Reading a binder interface on a Vibrio oxidase-like domain

A methionine sits in a loop just past the end of a helix, beside a lysine and close to an isoleucine and a leucine. This patch belongs to the target, a pyridoxamine 5'-phosphate oxidase N-terminal domain-containing protein from Vibrio, and the starting design is a helical minibinder of 75 residues.

Target sequence: MSYREEQLERLPARIQAFIEQFSTAQLSTVDDKGIPLASYGPFVRQGNDFIMLLSTVSKHARNLQCHPKASLMLVEPEDKARHLFARERLVIDCDVVHIDKAHQEAASLKLQMKATFGDIVEKLCGMKDFSFYRFVPKSGNYVKGFGQAFRLDRHMQQAIHLTEGHTEETLA

Starting binder: QDEEDEEDEEDEEEEEEEERRAAKKFKKYLKTFLANSANSSTEDLKLLLEVLSNELDHNALIQKYLQKQYKKLSR

This is the structural model for those sequences.
């Protein structure tokens, strides 16, 4: 097994270990005029999905109602970075689903979010304007260092690149 | 020049109207929540107001309202 093949086999675990260092993600959304908004939110995971509790009257939630797509970023804190021009990072392009508060899933997500962030979650969920949003990965990029940049598919694994007239051996 | 100023003013009016509608909804929701929160400590309610202020940072009417509610809890 080549060194590159060993790196690719370990990639999913490395990405999950990186994500586990964070409790908030930076979030990019766009309004109905295409103007971008940078924001952030606390999250929990279900499989590869990111779950956030947002106010439906907030700017970023109103953007998601018009354009249910977002970019999430996790980036190595500046004080932990070896070099500020080369910070470890994960960027995930997501479709976003608003979860109906009456759905059984919302009760389960409340328990999970409360277990992570405490009683504040109970209070937020008690307000009518707070709802869960599911960020479903479609593609992404993970960068750890020089020569360690990976394009990710919807399963957060390295995308397989197919080219006409080429063998697939070099892509494995 | 005058047409650019009018378009900018119209865009500002649309954003202000959206902010007013969002603030009206939020005030109703927070009033309802606070009316049903007699058992919450002052410290817990202050934290809630701070979190709400952070989540709704783009709405000046909501920020003003949250400051008023926060001040009431400090008395």
């Amino acid at each position: 097994m080549s060194y590159r093949e060993e790196q690719l086999e370990r990639l999913p675990a490395r990405i999950q270990a990186f994500i586990e260092q964070f409790s908030t993600a930076q979030l990019s959304t766009v309004d109905d005029k295409g103007i971008p908004l940078a924001s952030y939110g606390p999250f929990v995971r279900q499989g590869n999905d990111f779950i956030m509790l947002l106010s439906t009257v907030s700017k970023h939630a109103r953007n998601l109602q018009c354009h249910p797509k977002a970019s999430l970023m996790l980036v190595e804190p500046e004080d932990k970075a070896r070099h500020l021009f080369a910070r470890e990072r994960l960027v995930i392009d997501c479709d976003v689903v608003h979860i109906d508060k009456a759905h059984q899933e919302a009760a389960s997500l409340k328990l999970q979010m409360k277990a992570t962030f405490g009683d504040i979650v109970e209070k937020l969920c008690g307000m009518k304007d707070f709802s869960f949003y599911r960020f479903v990965p479609k593609s992404g990029n993970y960068v750890k260092g020089f020569g360690q940049a990976f394009r990710l598919d919807r399963h957060m694994q390295q995308a397989i690149h197919l080219t006409e007239g080429h063998t697939e051996e070099t892509l494995a | 020049q005058d047409e650019e100023d009018e378009e900018d003013e119209e865009d500002e009016e649309e954003e202000e109207e959206e902010e007013r509608r969002a603030a009206k909804k939020f005030k109703k929701y927070l009033k309802t929540f606070l009316a049903n929160s007699a058992n919450s400590s002052t410290e817990d309610l202050k934290l809630l107001l701070e979190v709400l202020s952070n989540e709704l940072d783009h709405n000046a009417l909501i920020q003003k309202y949250l400051q008023k509610q926060y001040k009431k809890l400090s008395r």

Every structure and outcome here is computed, and however believable, none has been measured.

The methionine is the target's M127, met at the start by the binder's F26, L30 and F33 from helix 1 and L52 from helix 2. Helix 2 also lies along the target's I120, K123 and L124, and ends near its S55, S58 and H60. Each trial makes several binder mutations in the incumbent, the best design so far.

What do F33D, S40W, V51F and H58I do to the starting design? The variant underperforms badly in silico and is dropped. No reliable pose emerges, so only the old contacts offer clues. The binder's F33 lay against the target's K123, G126 and M127, and its V51 against the target's I120 and L124. A charge at the first site or extra bulk at the second could be costly.

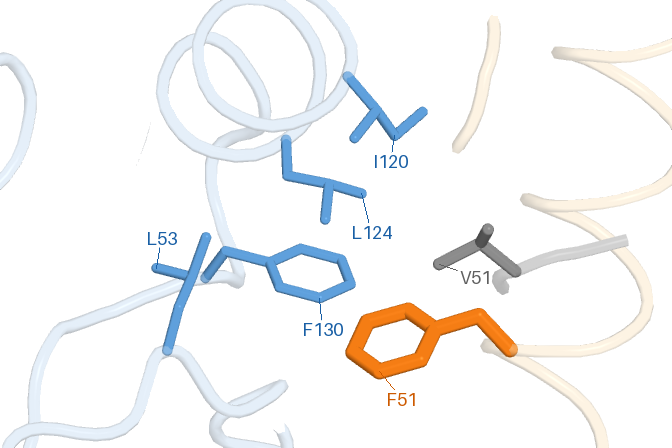
V51F near the target's L53, I120, L124 and F130, with the old side chain gray, the new one orange and target residues blue. The close-ups each come from a single predicted structure, whose polar contacts are dashed; the description keeps to bonds found in a majority of the models.

How does the design fare with K27E, S37N and L48F? It is expected to be a weaker binder, and the start remains the incumbent. Binder positions 27 and 37 make no lasting contact. F48, in helix 2, keeps the leucine's contacts with the target's I120 and L124 and adds K123 and M127, but the binder's D44 loses its salt bridge to that lysine. Touching more residues does not guarantee a gain.

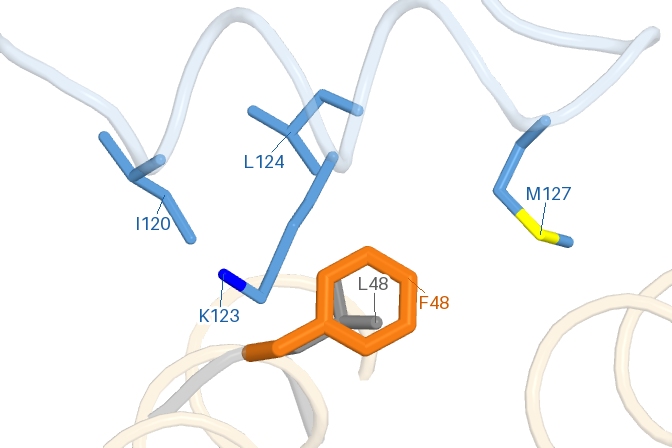
L48F with the target's I120, K123, L124 and M127.

What follows from Y29V, S40D and E55D? A much weaker binder is expected, so none is kept. D55, at the end of helix 2, still hydrogen bonds to the target's H60 and S55 backbone, but loses the glutamate's packing against S55, S58 and F130, plausibly because it is one carbon shorter. The binder's D40 pairs with the target's K123 as D44 lets go, and V29 reaches the target's M127 as F26 leaves it.

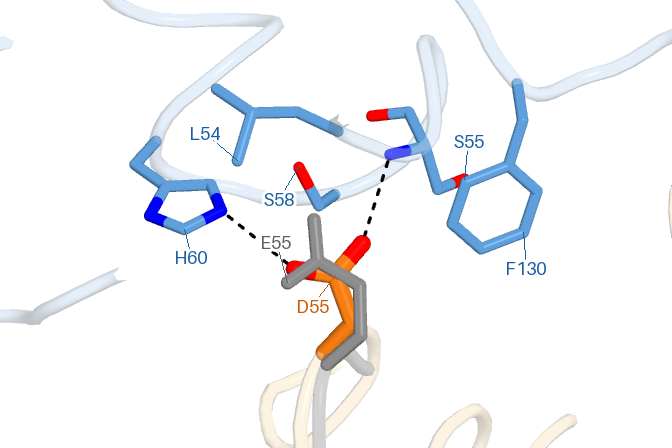
E55D with the target's L54, S55, S58, H60 and F130.

What happens with A22I, Y29D and L56F? The variant outperforms the start in silico and becomes the incumbent. In helix 1, I22 rests on the target's V57 and R62, which alanine only grazed, and D29 hydrogen bonds to the target's K128 backbone. The loop residue F56 adds the target's S55 to the V57 and S58 that leucine covered. The binder's K25 also gains a salt bridge to the target's D129, and its E55 a hydrogen bond to S58, though D44 leaves K123. Better cover of V57 and new polar pairings may both help.

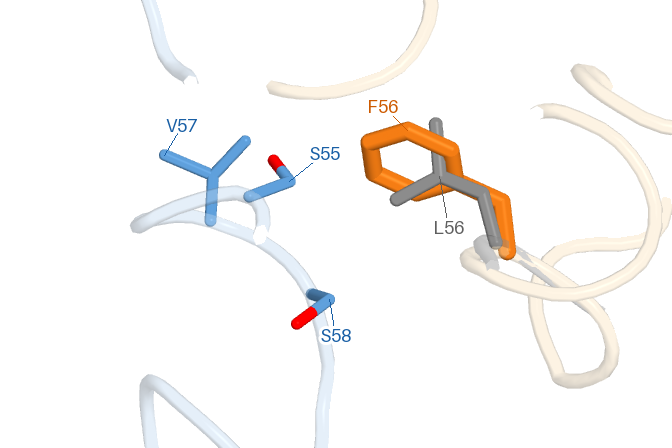
L56F with the target's S55, V57 and S58.

Where do F26N, L30I, F33L and E55T lead? This design underperforms heavily in silico, with no trustworthy pose, and is discarded. The first three mutations all alter side chains that surrounded the target's M127, while threonine removes the carboxylate that bonded to the target's S55, S58 and H60. Either disturbance might be enough.

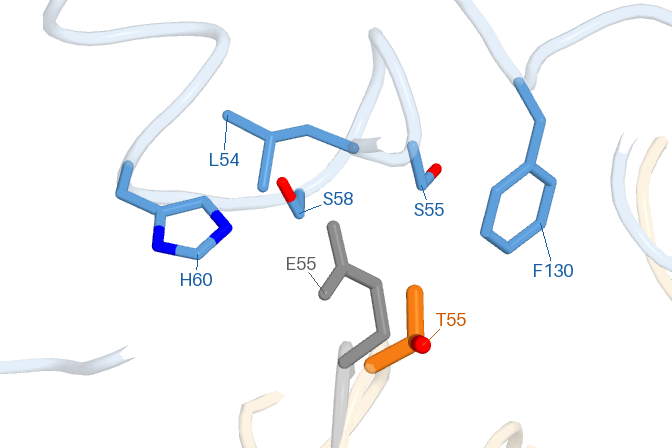
E55T with the target's L54, S55, S58, H60 and F130.

What is the effect of E15I, F26W, L48M and V51P? The result is expected to be a weaker binder, and the incumbent stays. I15 makes no lasting contact, W26 adds a hydrogen bond to the target's D129, and M48 extends to its M127. However, the binder's K25 loses its salt bridge to D129, and P51 no longer meets the target's L124. Proline lacks a backbone NH and may also strain helix 2.

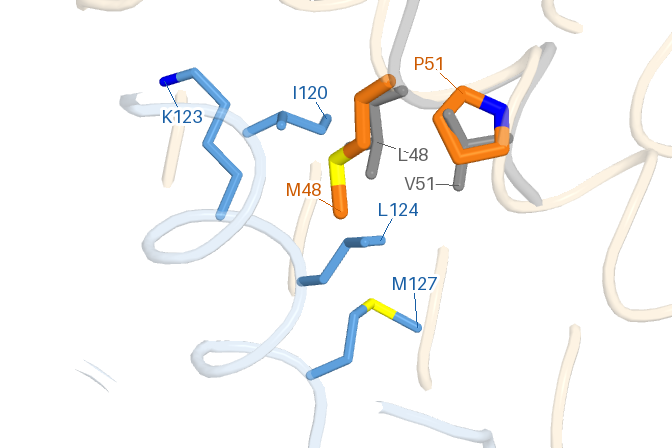
L48M and V51P with the target's I120, K123, L124 and M127.

How do F33H, N36A, S37N and V51A compare? Together they outperform the incumbent in silico, and all are carried forward. H33 keeps the phenylalanine's packing on the target's K123, G126 and M127 and adds a hydrogen bond to the K123 backbone. N37 brushes that lysine, and A36 stays clear. A51 makes less contact than valine did, yet the binder's L52 now reaches the target's L124 and its E55 the target's L54, perhaps because a small side chain lets helix 2 settle differently.

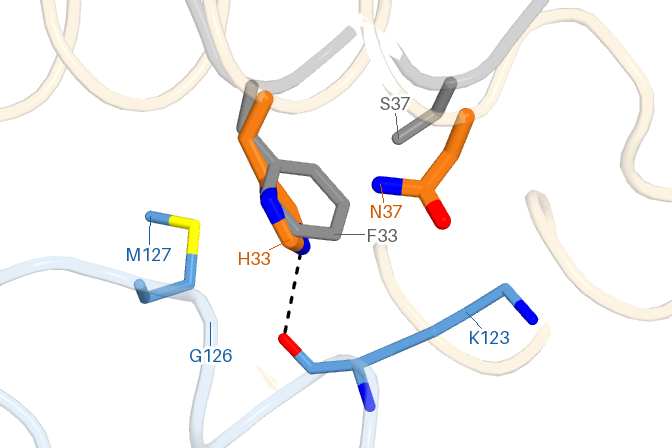
F33H and S37N with the target's K123, G126 and M127.

What comes of I22V, L45M and L48N? The variant is expected to be a far weaker binder and is set aside. V22 no longer reaches the target's R62. M45 gains its K123, but N48 loses its L124, and the binder's H33 gives up the backbone hydrogen bond. A polar amide is probably a poor match for the nonpolar surface that leucine covered.

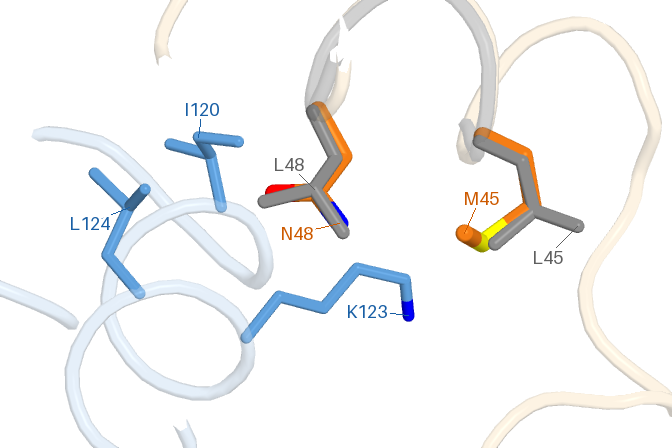
L48N and L45M with the target's I120, K123 and L124.

What about I22D, D29I, S40E and A51Y? They underperform by a wide margin in silico and are not kept. D22 forms a salt bridge with the target's R62 but abandons V57, I29 cannot hydrogen bond to the target's K128 backbone, and E40 loses the serine's bond to its K123. Y51 reaches the target's P42, L124 and F130, while the binder's F26 and L30 both leave M127, suggesting that the added bulk may shift the binder.

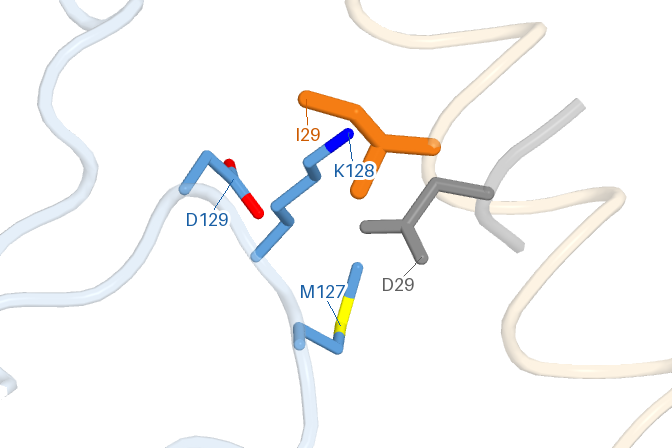
D29I with the target's M127, K128 and D129.

How do I22L, D29Q and L30M turn out? A weaker binder is expected, so the incumbent holds. M30 meets the target's M127 as leucine did, but L22 loses its R62, and Q29 only skims its K128 and D129, without the backbone hydrogen bond. Even modest changes of shape in helix 1 seem to matter.

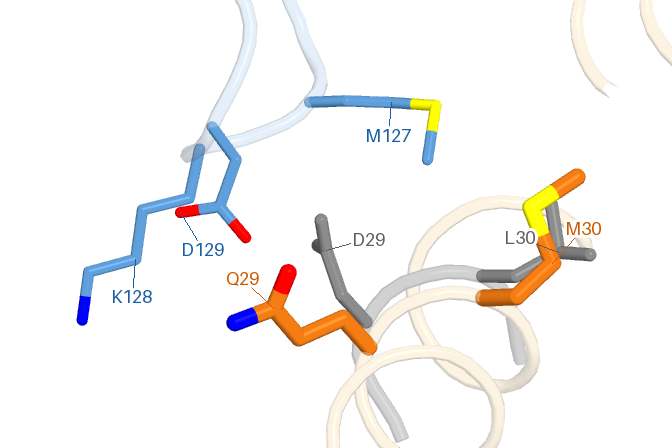
D29Q and L30M with the target's M127, K128 and D129.

What do E19W, S40E and E55Y bring? The design underperforms severely in silico and is dropped. W19 trades a salt bridge with the target's R62 for packing on K59 and R62, while E40 gains one with the target's K123 but sits near its like-charged D119. Y55 reaches the target's L124 and L53 backbone, forfeiting the hydrogen bonds to S55, S58 and H60. One new bond probably cannot replace that network.

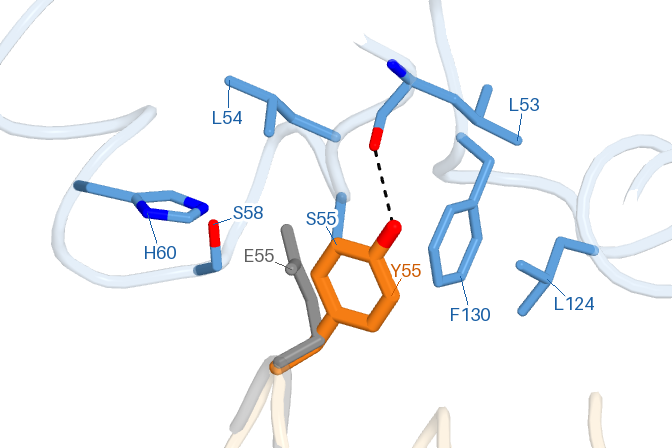
E55Y with the target's L53, L54, S55, S58, H60, L124 and F130.

What changes with E19N, H33V and H58Q? The variant performs about level with the incumbent in silico and does not replace it. N19 loses the salt bridge to the target's R62, V33 keeps only the target's M127, and Q58 meets its K59 as histidine did. The binder's N37 now leans on K123. The lost salt bridge and the H33 hydrogen bond both look dispensable here.

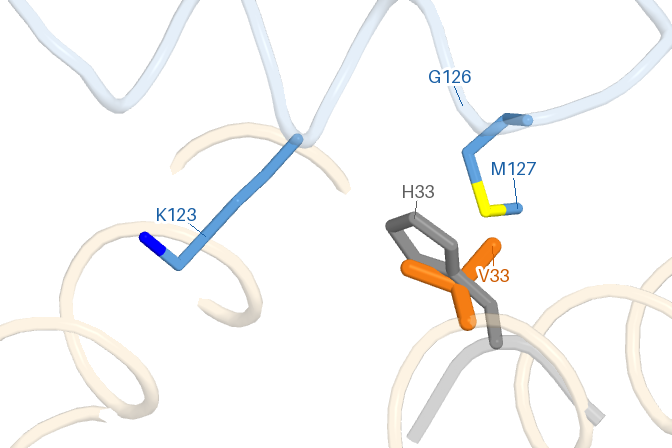
H33V with the target's K123, G126 and M127.

How does the design respond to E18R, I22T and E55G? It is expected to be a much weaker binder and is discarded. R18 puts a positive charge beside the target's R62, and T22 loses contact with that arginine. Glycine has no side chain to bond with the target's S55, S58 and H60 or to cover L54 and F130. That loss is a likely cause, though not an isolated one.

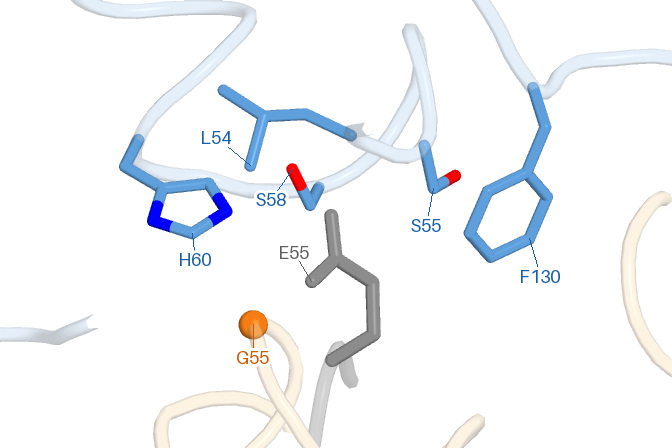
E55G with the target's L54, S55, S58, H60 and F130.

What results from E18L, H33V and L48F? This combination outperforms the incumbent in silico and takes its place. L18 lies against the target's R62, whose long side chain offers some nonpolar surface. V33 again keeps only the target's M127, and F48 shifts contact from its I120 to M127 while retaining K123 and L124. L48F appeared earlier in a losing design with F33 and V51 present. The smaller V33 and A51 may leave room for the ring, although its companion mutations also differ.

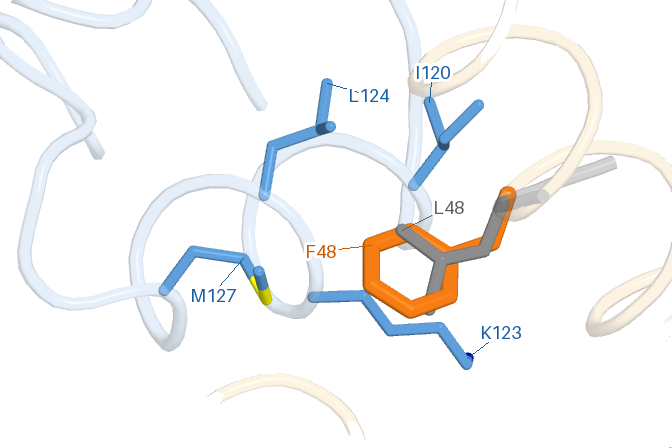
L48F among the target's I120, K123, L124 and M127.

Where do K25R, V33I, F48D and E55K leave the design? It underperforms drastically in silico, has no dependable pose and is dropped. D48 puts a charge where a ring covered the target's L124 and M127, and K55 reverses the charge facing its S55, S58 and H60. These seem likelier causes than the milder mutations at binder positions 25 and 33.

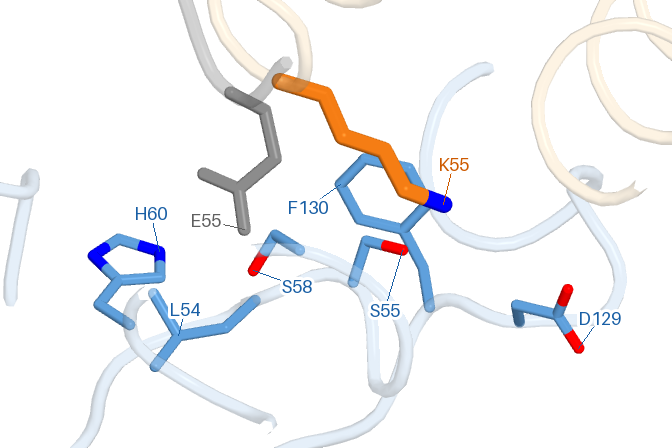
E55K, with the variant laid onto the earlier design's pose, beside the target's L54, S55, S58, H60, D129 and F130.

How do L30I, F48I and E55M fare? A far weaker binder is expected, again without a credible pose, and the incumbent stays. Methionine roughly matches the glutamate's length but cannot reproduce its hydrogen bonds, so length alone may not suffice. Both isoleucines also reshape the surface against the target's M127, leaving the cause uncertain.

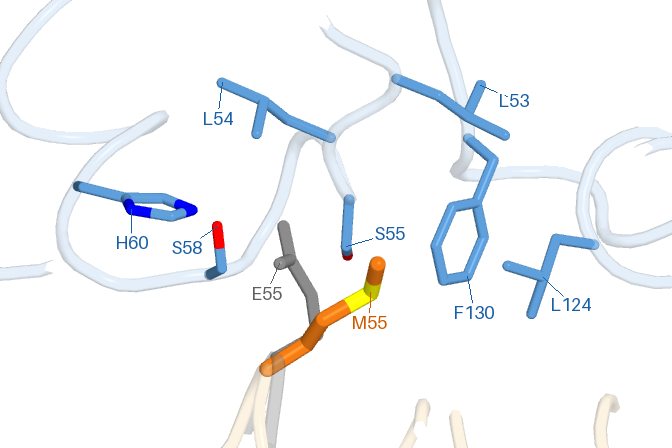
E55M with the target's L53, L54, S55, S58, H60, L124 and F130.

What is the outcome of E3D, E6P, E10T and A35E? The variant is expected to bind about as well as the incumbent, which is retained. None of these helix 1 positions has a lasting target contact before or after, which probably explains why even a proline is tolerated.

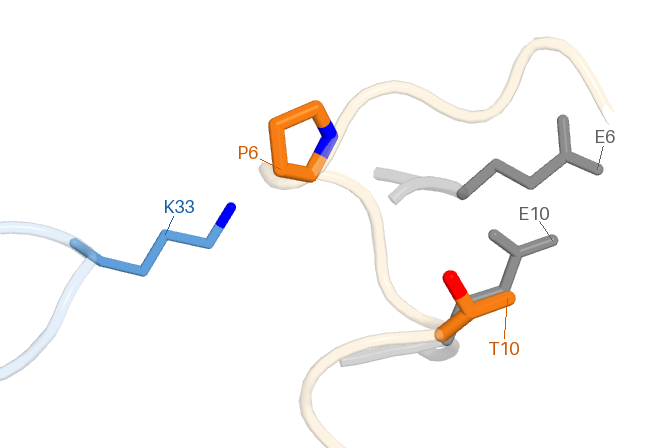
E6P and E10T, with the old binder laid onto the new pose and the target's K33 drawn.

What do H58Q, L61F and Q69I do? Performance in silico is essentially unchanged, and they are not adopted. Q58 keeps the contact with the target's K59, and the helix 3 positions 61 and 69 stay out of the interface. The binder's K25 loses its salt bridge to the target's D129 at no evident cost.

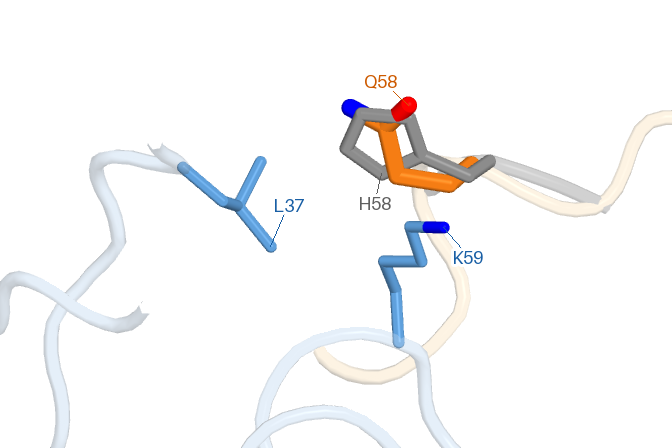
H58Q with the target's L37 and K59.

The best design overall is the incumbent formed by E18L, H33V and L48F, which also carries A22I, Y29D, N36A, S37N, V51A and L56F. It far outperforms the start in silico, and its predicted interface is confident.

Final binder: QDEEDEEDEEDEEEEEELERRIAKKFKKDLKTVLAANANSSTEDLKLFLEALSNEFDHNALIQKYLQKQYKKLSR

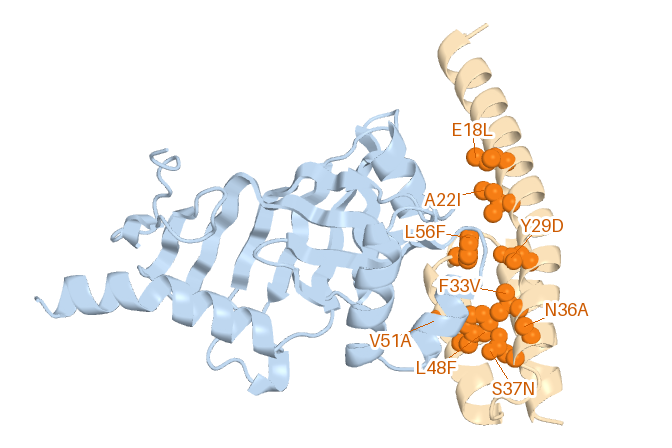
The whole final complex, with the target pale blue, the binder pale orange and side chains that differ from the start as orange spheres.

What does this target want from a binder? Since mutations always came in groups, the answers are inferences. The predictions most consistently favor glutamate at binder position 55, bonding to the target's S55 backbone, S58 and H60 while lying against L54 and F130. Every design that replaces it falls far behind. They also favor nonpolar cover for the target's M127 and L124, supplied by the binder's F26, L30, V33, F48 and L52, with a small alanine at 51. Around the target's V57 and R62, they favor the binder's L18, I22 and F56, and at binder position 29 an aspartate that bonds to the target's K128 backbone.

The predictions argue against polar or charged side chains at binder position 48, large rings or proline at 51, and positive charge beside the target's R62. Extra salt bridges do not rescue designs that give up these features, while the tested positions near the binder's N-terminus and in helix 3 appear free to vary.